Researcher: The target is the bacterial flagellar protein FlgN: MKSVRGEFVRKLGCLRLELQHLEESLRTNNLSGIEDQSRSIQDLLLDLVKQQRKLTRAEQLSLRPRFASLREDALHSLEVARRILDDSLEAMLVLVKSVQETSGYGRDAQGTSIMVDRKA

The starting binder is this nanobody, numbered sequentially rather than by an antibody scheme: QVQLQESGGGSVQAGGSLRLSCVASGSISSIQMTDWYRQAPGKQRELVAGITSNGYTYYGDFVKGRFTISRDNAKNTVYLQMDSLKPEDTAVYYCAAAVRRGGLLEPGYWGHGTQVTVSS

In silico complex, binder last:
Amino acid sequence: MKSVRGEFVRKLGCLRLELQHLEESLRTNNLSGIEDQSRSIQDLLLDLVKQQRKLTRAEQLSLRPRFASLREDALHSLEVARRILDDSLEAMLVLVKSVQETSGYGRDAQGTSIMVDRKA
Amino acid sequence: QVQLQESGGGSVQAGGSLRLSCVASGSISSIQMTDWYRQAPGKQRELVAGITSNGYTYYGDFVKGRFTISRDNAKNTVYLQMDSLKPEDTAVYYCAAAVRRGGLLEPGYWGHGTQVTVSS
Repeated sequence: MKSVRGEFVRKLGCLRLELQHLEESLRTNNLSGIEDQSRSIQDLLLDLVKQQRKLTRAEQLSLRPRFASLREDALHSLEVARRILDDSLEAMLVLVKSVQETSGYGRDAQGTSIMVDRKA
Repeated sequence: QVQLQESGGGSVQAGGSLRLSCVASGSISSIQMTDWYRQAPGKQRELVAGITSNGYTYYGDFVKGRFTISRDNAKNTVYLQMDSLKPEDTAVYYCAAAVRRGGLLEPGYWGHGTQVTVSS
């Protein structure tokens, strides 16, 4: 290929696509998707670093606006991922609190009713 | 497997327009990216435009707003509208597809190409 810059631009598109897939996998708790897309993003980033080294100074300067745009997209995707993880943590804490409140009905010193383990 | 068929090439005077079509068949739901590349005699193949499965578009720098990529999902077709054509645009234009795989999403399937000739 004549232009390393053209392939660099394409791979930025690949990265945007994989970030969106990761966001969808996070929203749907798709663990295999999260693993696959995280690996793909790592591979893409490593390749982009390698290709950046092959660019001339003029090419690097011409791509700065695209780097700024990518940085904005990546920060947005990280914020989405952070919100999803925070929401998941809150749900988990509510569940833990609910279990602790149920467990507080354990037996007391006077032999009154105890929380016998539930069959289901 | 994916099969790609280009059409719409031909001869046109400078300043004219052409619309290229790339029809996909086979395992089309696996396509993550569809690209147009071109190759002039004695030159390396270069990116013209591409579109991701989620609709993000990108263009080679030489396009400068003259070309537009689009997709019609009902027809499984990606179009390249080429306006304000210049003799420098004379090349064989290839459609390429990348399928769902981890990593770099390199083009894995290629059409046979369609000739575009722009006369001064």

Where do they meet?

Modeller: Mostly on FlgN's helices. The binder's framework lies near the target's N-terminus, CDR1 covers target Arg10 and Cys14, CDR2 follows target Val9 to Gln20, and CDR3 reaches across to target Ser40 and Asp43. All structures and binding outcomes here are computed, not measured. Each variant is compared with the working design, the best so far.

Researcher: What does aspartate 35 to methionine do in CDR1?

Modeller: Predicted affinity is far lower. The aspartate forms a salt bridge with target Arg10, which neutral methionine cannot make. The variant has no reliable pose, so the cause is uncertain.

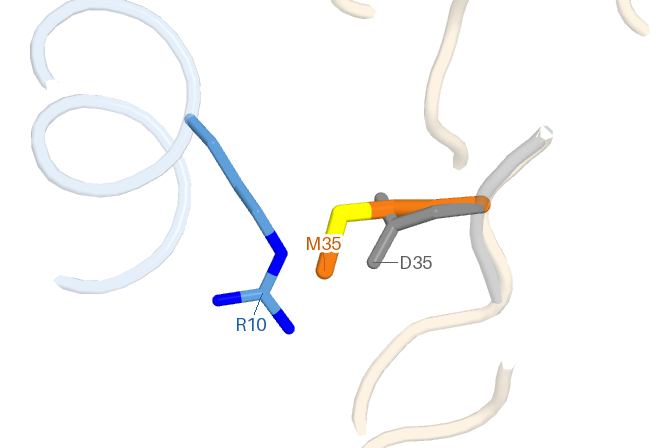
Aspartate 35 to methionine beside target Arg10, overlaid on the earlier pose, with the old side chain gray, the new orange and target residues blue. Here and below, any dashes link polar atoms that lie close in one sampled model; the text counts only contacts that most of the models share.

Researcher: And glutamine 32 to valine, asparagine 54 to glutamine and leucine 105 to isoleucine?

Modeller: Much lower predicted affinity, with no dependable placement. Lengthening binder Asn54 might disturb its hydrogen bond to target Gln20, but any of the three could be responsible.

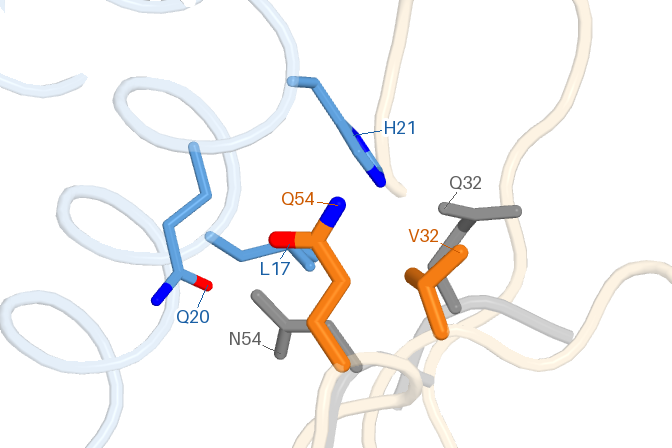
Asparagine 54 to glutamine and glutamine 32 to valine, with target Leu17, Gln20 and His21.

Researcher: What about asparagine 54 to threonine, arginine 101 to glutamine and leucine 105 to isoleucine?

Modeller: Predicted affinity is about the same, so the starting design stays. Threonine preserves the hydrogen bond to target Gln20, isoleucine still rests against target Cys14 and Glu18, and position 101 makes no lasting contact either way. New backbone hydrogen bonds elsewhere may offset lost salt bridges to target Arg10 and Lys11.

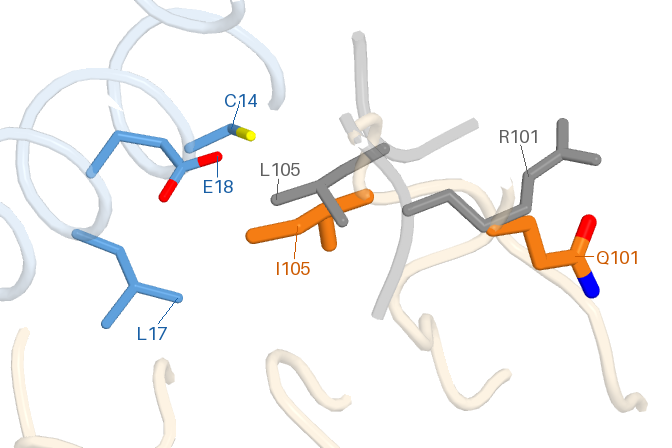
Leucine 105 to isoleucine and arginine 101 to glutamine, with target Cys14, Leu17 and Glu18.

Researcher: How about aspartate 35 to methionine, glycine 102 to serine and leucine 104 to isoleucine?

Modeller: Predicted affinity is much lower, and the variant cannot be placed reliably. In the working design, Gly102 only brushes target Ser40, while Leu104 lies against target Asp43, Leu44 and Asp47. The methionine could explain the drop, since it has a similar effect alone, so this says little about the two CDR3 substitutions.

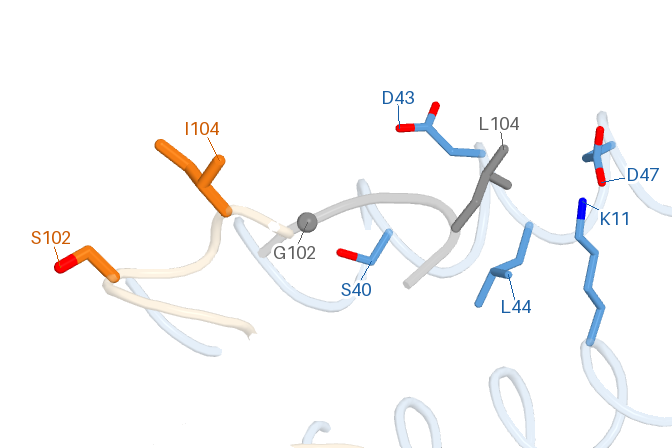
Leucine 104 to isoleucine and glycine 102 to serine, overlaid on the earlier pose, with target Ser40, Asp43, Leu44 and Asp47.

Researcher: Threonine 52 to asparagine, in CDR2?

Modeller: That lowers predicted affinity. Both residues touch target Leu17, but the more polar amide probably suits that greasy side chain less. Binder Asn54 also loses Leu17, and binder Leu105 loses target Cys14.

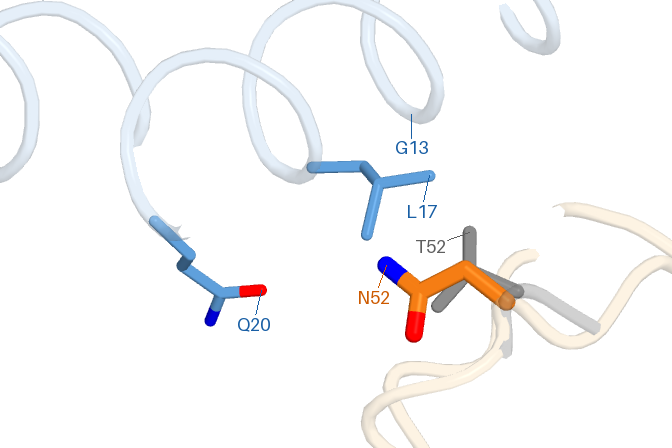
Threonine 52 to asparagine, with target Gly13, Leu17 and Gln20.

Researcher: How does alanine 98 to valine fare in CDR3?

Modeller: Predicted affinity is lower. Alanine grazes target Arg10, whereas valine has no steady contact. Binder Met33 loses its packing against Arg10, Asp35 its salt bridge, and Tyr37 its hydrogen bond to target Glu7, suggesting that the added bulk unsettles them.

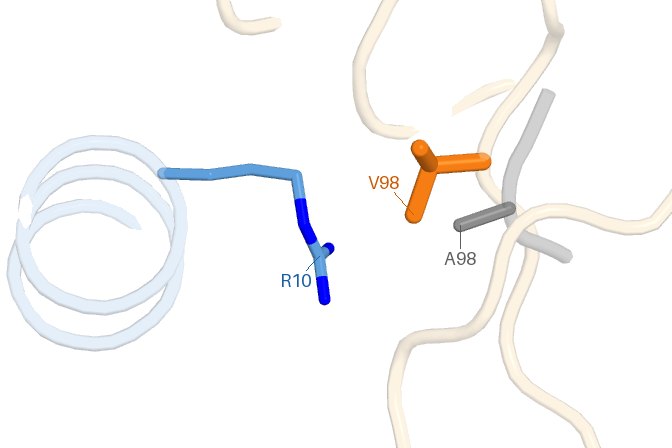
Alanine 98 to valine, with target Arg10.

Researcher: And methionine 33 to isoleucine, in CDR1?

Modeller: Predicted affinity falls sharply, and the pose becomes uncertain. Flexible methionine lies against target Arg10 and Cys14; shorter, branched isoleucine may not fit that space despite being hydrophobic too.

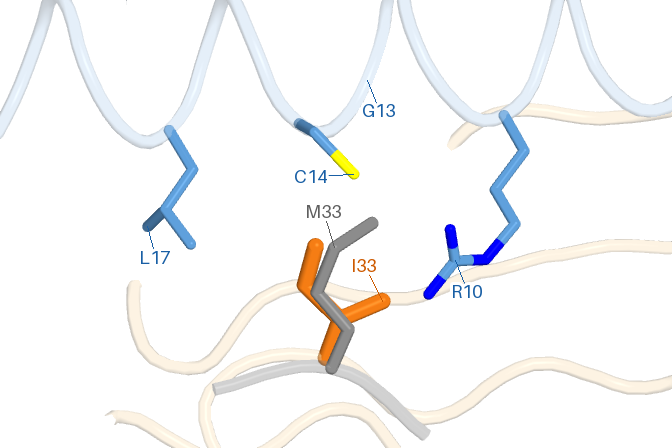
Methionine 33 to isoleucine, with target Arg10 and Cys14.

Researcher: Tyrosine 58 to proline, tyrosine 59 to arginine and glycine 102 to arginine?

Modeller: Together they give far lower predicted affinity and no trustworthy pose. Proline removes the ring covering target Val9 and Arg10 and may distort CDR2. The other positions have only glancing contacts, but their new positive charges could also hurt near this arginine-rich surface.

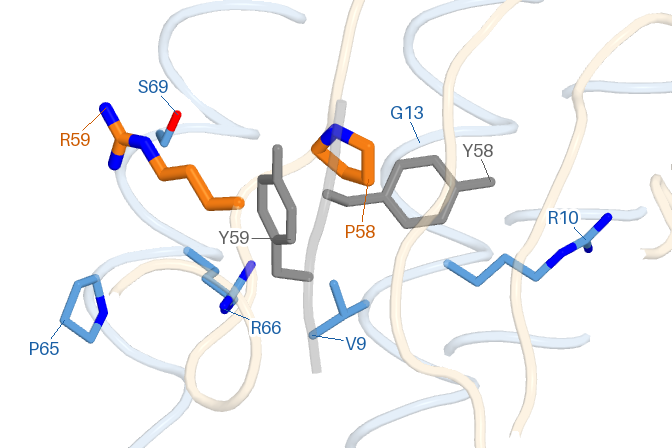
Tyrosine 58 to proline and tyrosine 59 to arginine, overlaid on the earlier pose, with target Val9, Arg10 and Arg66.

Researcher: What of asparagine 54 to threonine, glycine 103 to valine and proline 107 to glutamine?

Modeller: Predicted affinity is higher, and this becomes the working design. Threonine retains the contacts with target Leu17 and Gln20. Valine trades glycine's backbone hydrogen bond to target Ser40 for packing against Asp36 and Ser40, while glutamine adds a hydrogen bond to target Lys2. Binder Leu104 leaves target Asp43 and Leu44. No single substitution can take the credit.

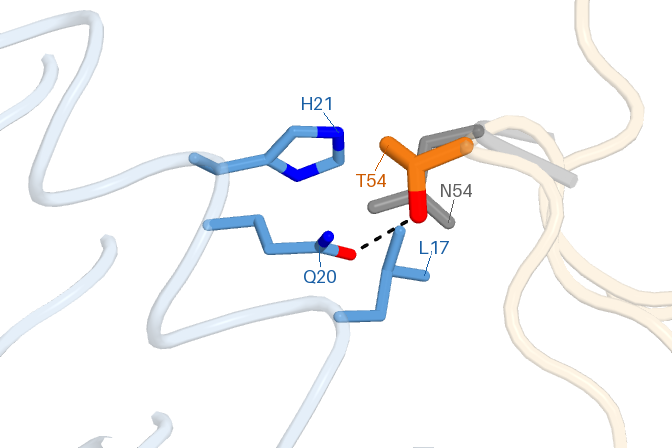
Asparagine 54 to threonine, with target Leu17, Gln20 and His21.

Researcher: Then glutamine 32 to lysine, threonine 54 to serine and valine 103 to asparagine?

Modeller: Predicted affinity hardly changes, so none is kept. The pose shifts: lysine meets target Leu17, and asparagine hydrogen-bonds to target Asn30, Ser32 and Asp36. Serine loses threonine's contacts and binder Tyr37 leaves target Glu7, perhaps cancelling those gains.

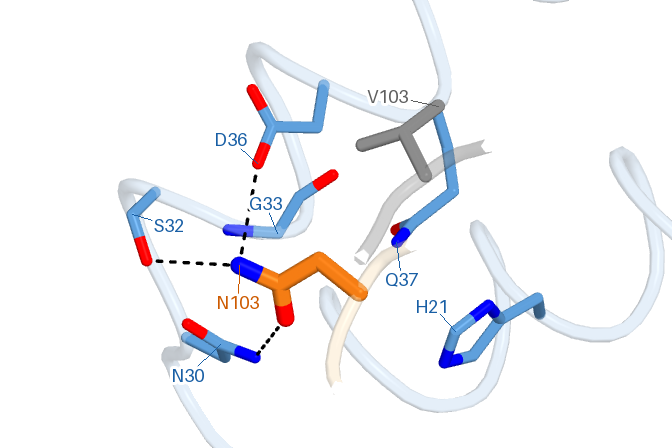
Valine 103 to asparagine, with the old binder overlaid on the new pose near target Asn30, Ser32 and Asp36.

Researcher: Leucine 104 to tyrosine, in CDR3?

Modeller: This raises predicted affinity and is carried forward. Leucine has no steady contact by now, whereas tyrosine lies against target Ser40 and Asp43 and hydrogen-bonds to Asp43. A ring bearing a hydroxyl plausibly suits this polar patch.

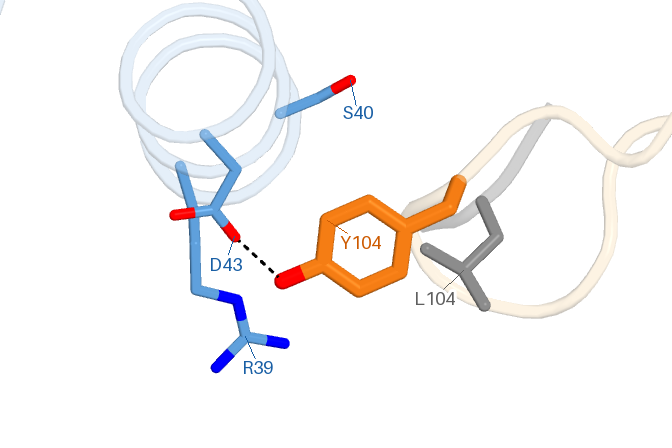
Leucine 104 to tyrosine, with target Arg39, Ser40 and Asp43.

Researcher: And leucine 105 to isoleucine alone?

Modeller: Predicted affinity is higher, so it joins the working design. Isoleucine keeps target Cys14 and Glu18 and adds Leu17, suggesting a closer hydrophobic fit. The gain comes although binder Asp35 loses its salt bridge to target Arg10 and binder Gln107 its packing there. That bridge therefore seems dispensable here.

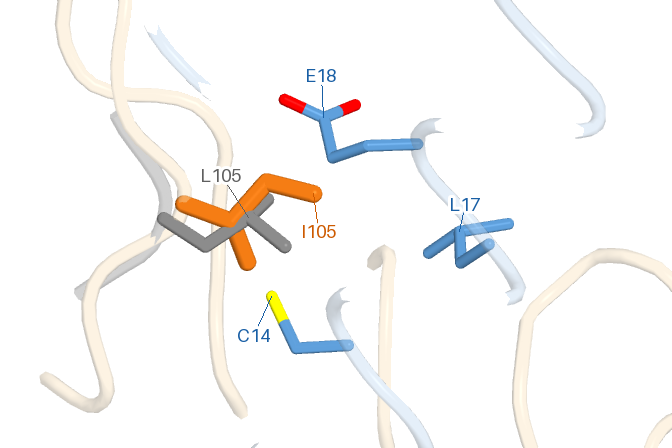
Leucine 105 to isoleucine, with target Cys14, Leu17 and Glu18.

Researcher: How about threonine 52 to alanine, tyrosine 58 to phenylalanine and isoleucine 105 to threonine?

Modeller: The variant has much lower predicted affinity. Alanine still touches target Leu17, but phenylalanine loses target Val9, and the new threonine only brushes target Glu18. Lost hydrophobic packing at binder position 105 is a plausible cause, though not isolated.

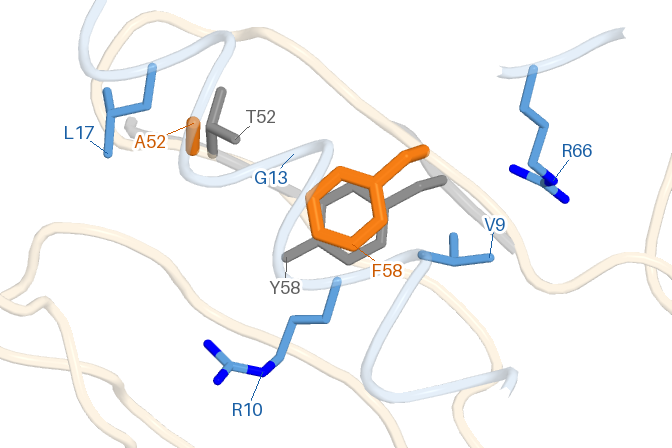
Tyrosine 58 to phenylalanine and threonine 52 to alanine, with target Val9, Arg10 and Leu17.

Researcher: Serine 53 to methionine, threonine 54 to isoleucine and tyrosine 56 to glycine, all in CDR2?

Modeller: Predicted affinity is roughly level, and the working design stands. Position 53 remains peripheral, isoleucine keeps the packing without the hydrogen bond to target Gln20, and glycine gives up the ring against target Gly13 and Arg16. New hydrogen bonds, including one from binder Thr57's backbone to Arg16, may compensate.

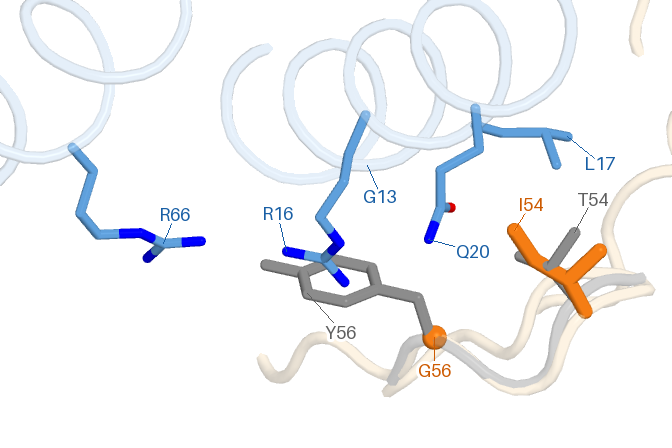
Threonine 54 to isoleucine and tyrosine 56 to glycine, with target Gly13, Arg16, Leu17 and Gln20.

Researcher: What does tyrosine 104 to glutamine do?

Modeller: It lowers predicted affinity. Glutamine still hydrogen-bonds to target Asp43 but loses Ser40, and binder Ile105 slips off target Leu17. The ring's packing apparently matters beyond the hydrogen bond.

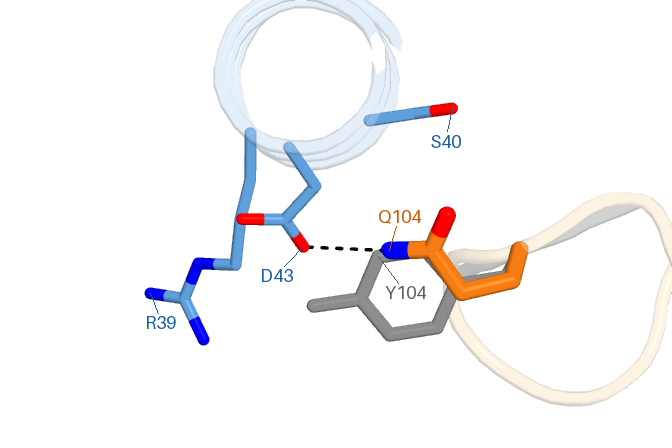
Tyrosine 104 to glutamine, with target Arg39, Ser40 and Asp43.

Researcher: Tyrosine 59 to phenylalanine, tyrosine 104 to lysine and glutamine 107 to valine?

Modeller: Predicted affinity is far lower. Position 59 stays marginal. Lysine touches target Asp43 but, despite its opposite charge, forms no salt bridge, and tyrosine's hydrogen bond is gone. Valine loses the hydrogen bond to target Lys2, and framework bonds to target Ser3 and Glu7 also disappear. The blame may be shared.

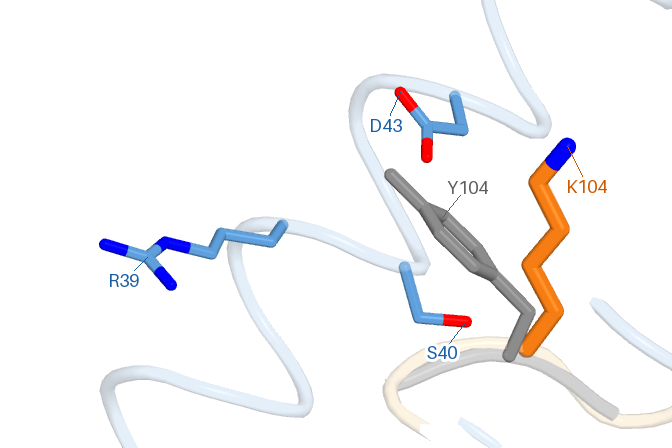
Tyrosine 104 to lysine, with target Arg39, Ser40 and Asp43.

Researcher: And aspartate 35 to tyrosine, serine 53 to proline and tyrosine 104 to phenylalanine?

Modeller: A large drop in predicted affinity, without a reliable pose. Tyrosine might crowd target Arg10, proline could strain CDR2, and phenylalanine lacks the hydroxyl for target Asp43. These possibilities cannot be separated.

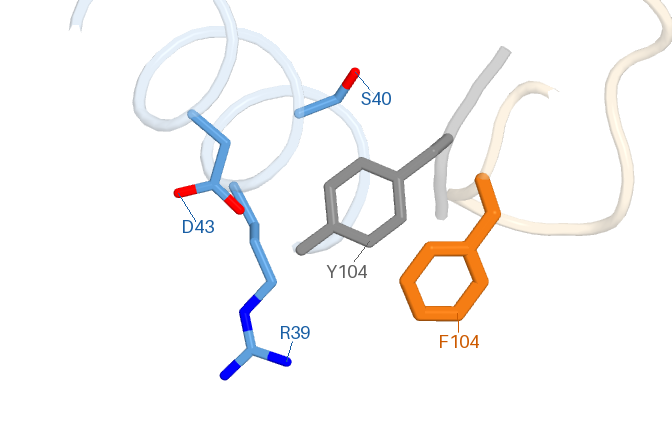
Tyrosine 104 to phenylalanine, overlaid on the earlier pose, with target Arg39, Ser40 and Asp43.

Researcher: Which design is best overall?

Modeller: The one carrying Thr54, Val103, Tyr104, Ile105 and Gln107, with a confidently modelled interface and far higher predicted affinity than the start: QVQLQESGGGSVQAGGSLRLSCVASGSISSIQMTDWYRQAPGKQRELVAGITSTGYTYYGDFVKGRFTISRDNAKNTVYLQMDSLKPEDTAVYYCAAAVRRGVYIEQGYWGHGTQVTVSS

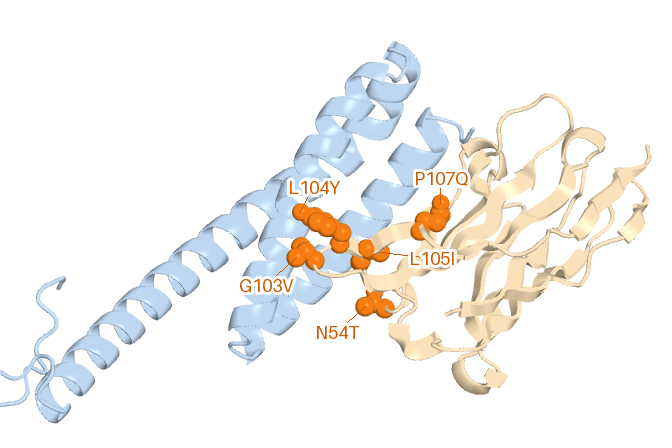
The final complex, with the target pale blue, the binder pale orange and side chains that differ from the start as orange spheres.

Researcher: So what does FlgN want from a binder?

Modeller: The predictions most clearly favor two CDR3 residues: Tyr104, offering a ring and hydrogen-bond donor to target Ser40 and Asp43, and hydrophobic Ile105 against target Cys14 and Leu17. Binder Thr54, Val103 and Gln107 are supported only as a group. Framework Tyr37 and Arg45 hold the target's N-terminal end, and binder Tyr58 covers target Val9 and Arg10.

They also favor keeping the binder's flexible Met33, compact acidic Asp35 and small Ala98 near target Arg10 and Cys14, and Thr52 against target Leu17. Binder positions 54 and 56 appear more tolerant. The predictions argue against extra bulk at 35 or 98, isoleucine at 33, an amide at 52, and giving up the tyrosine at 104.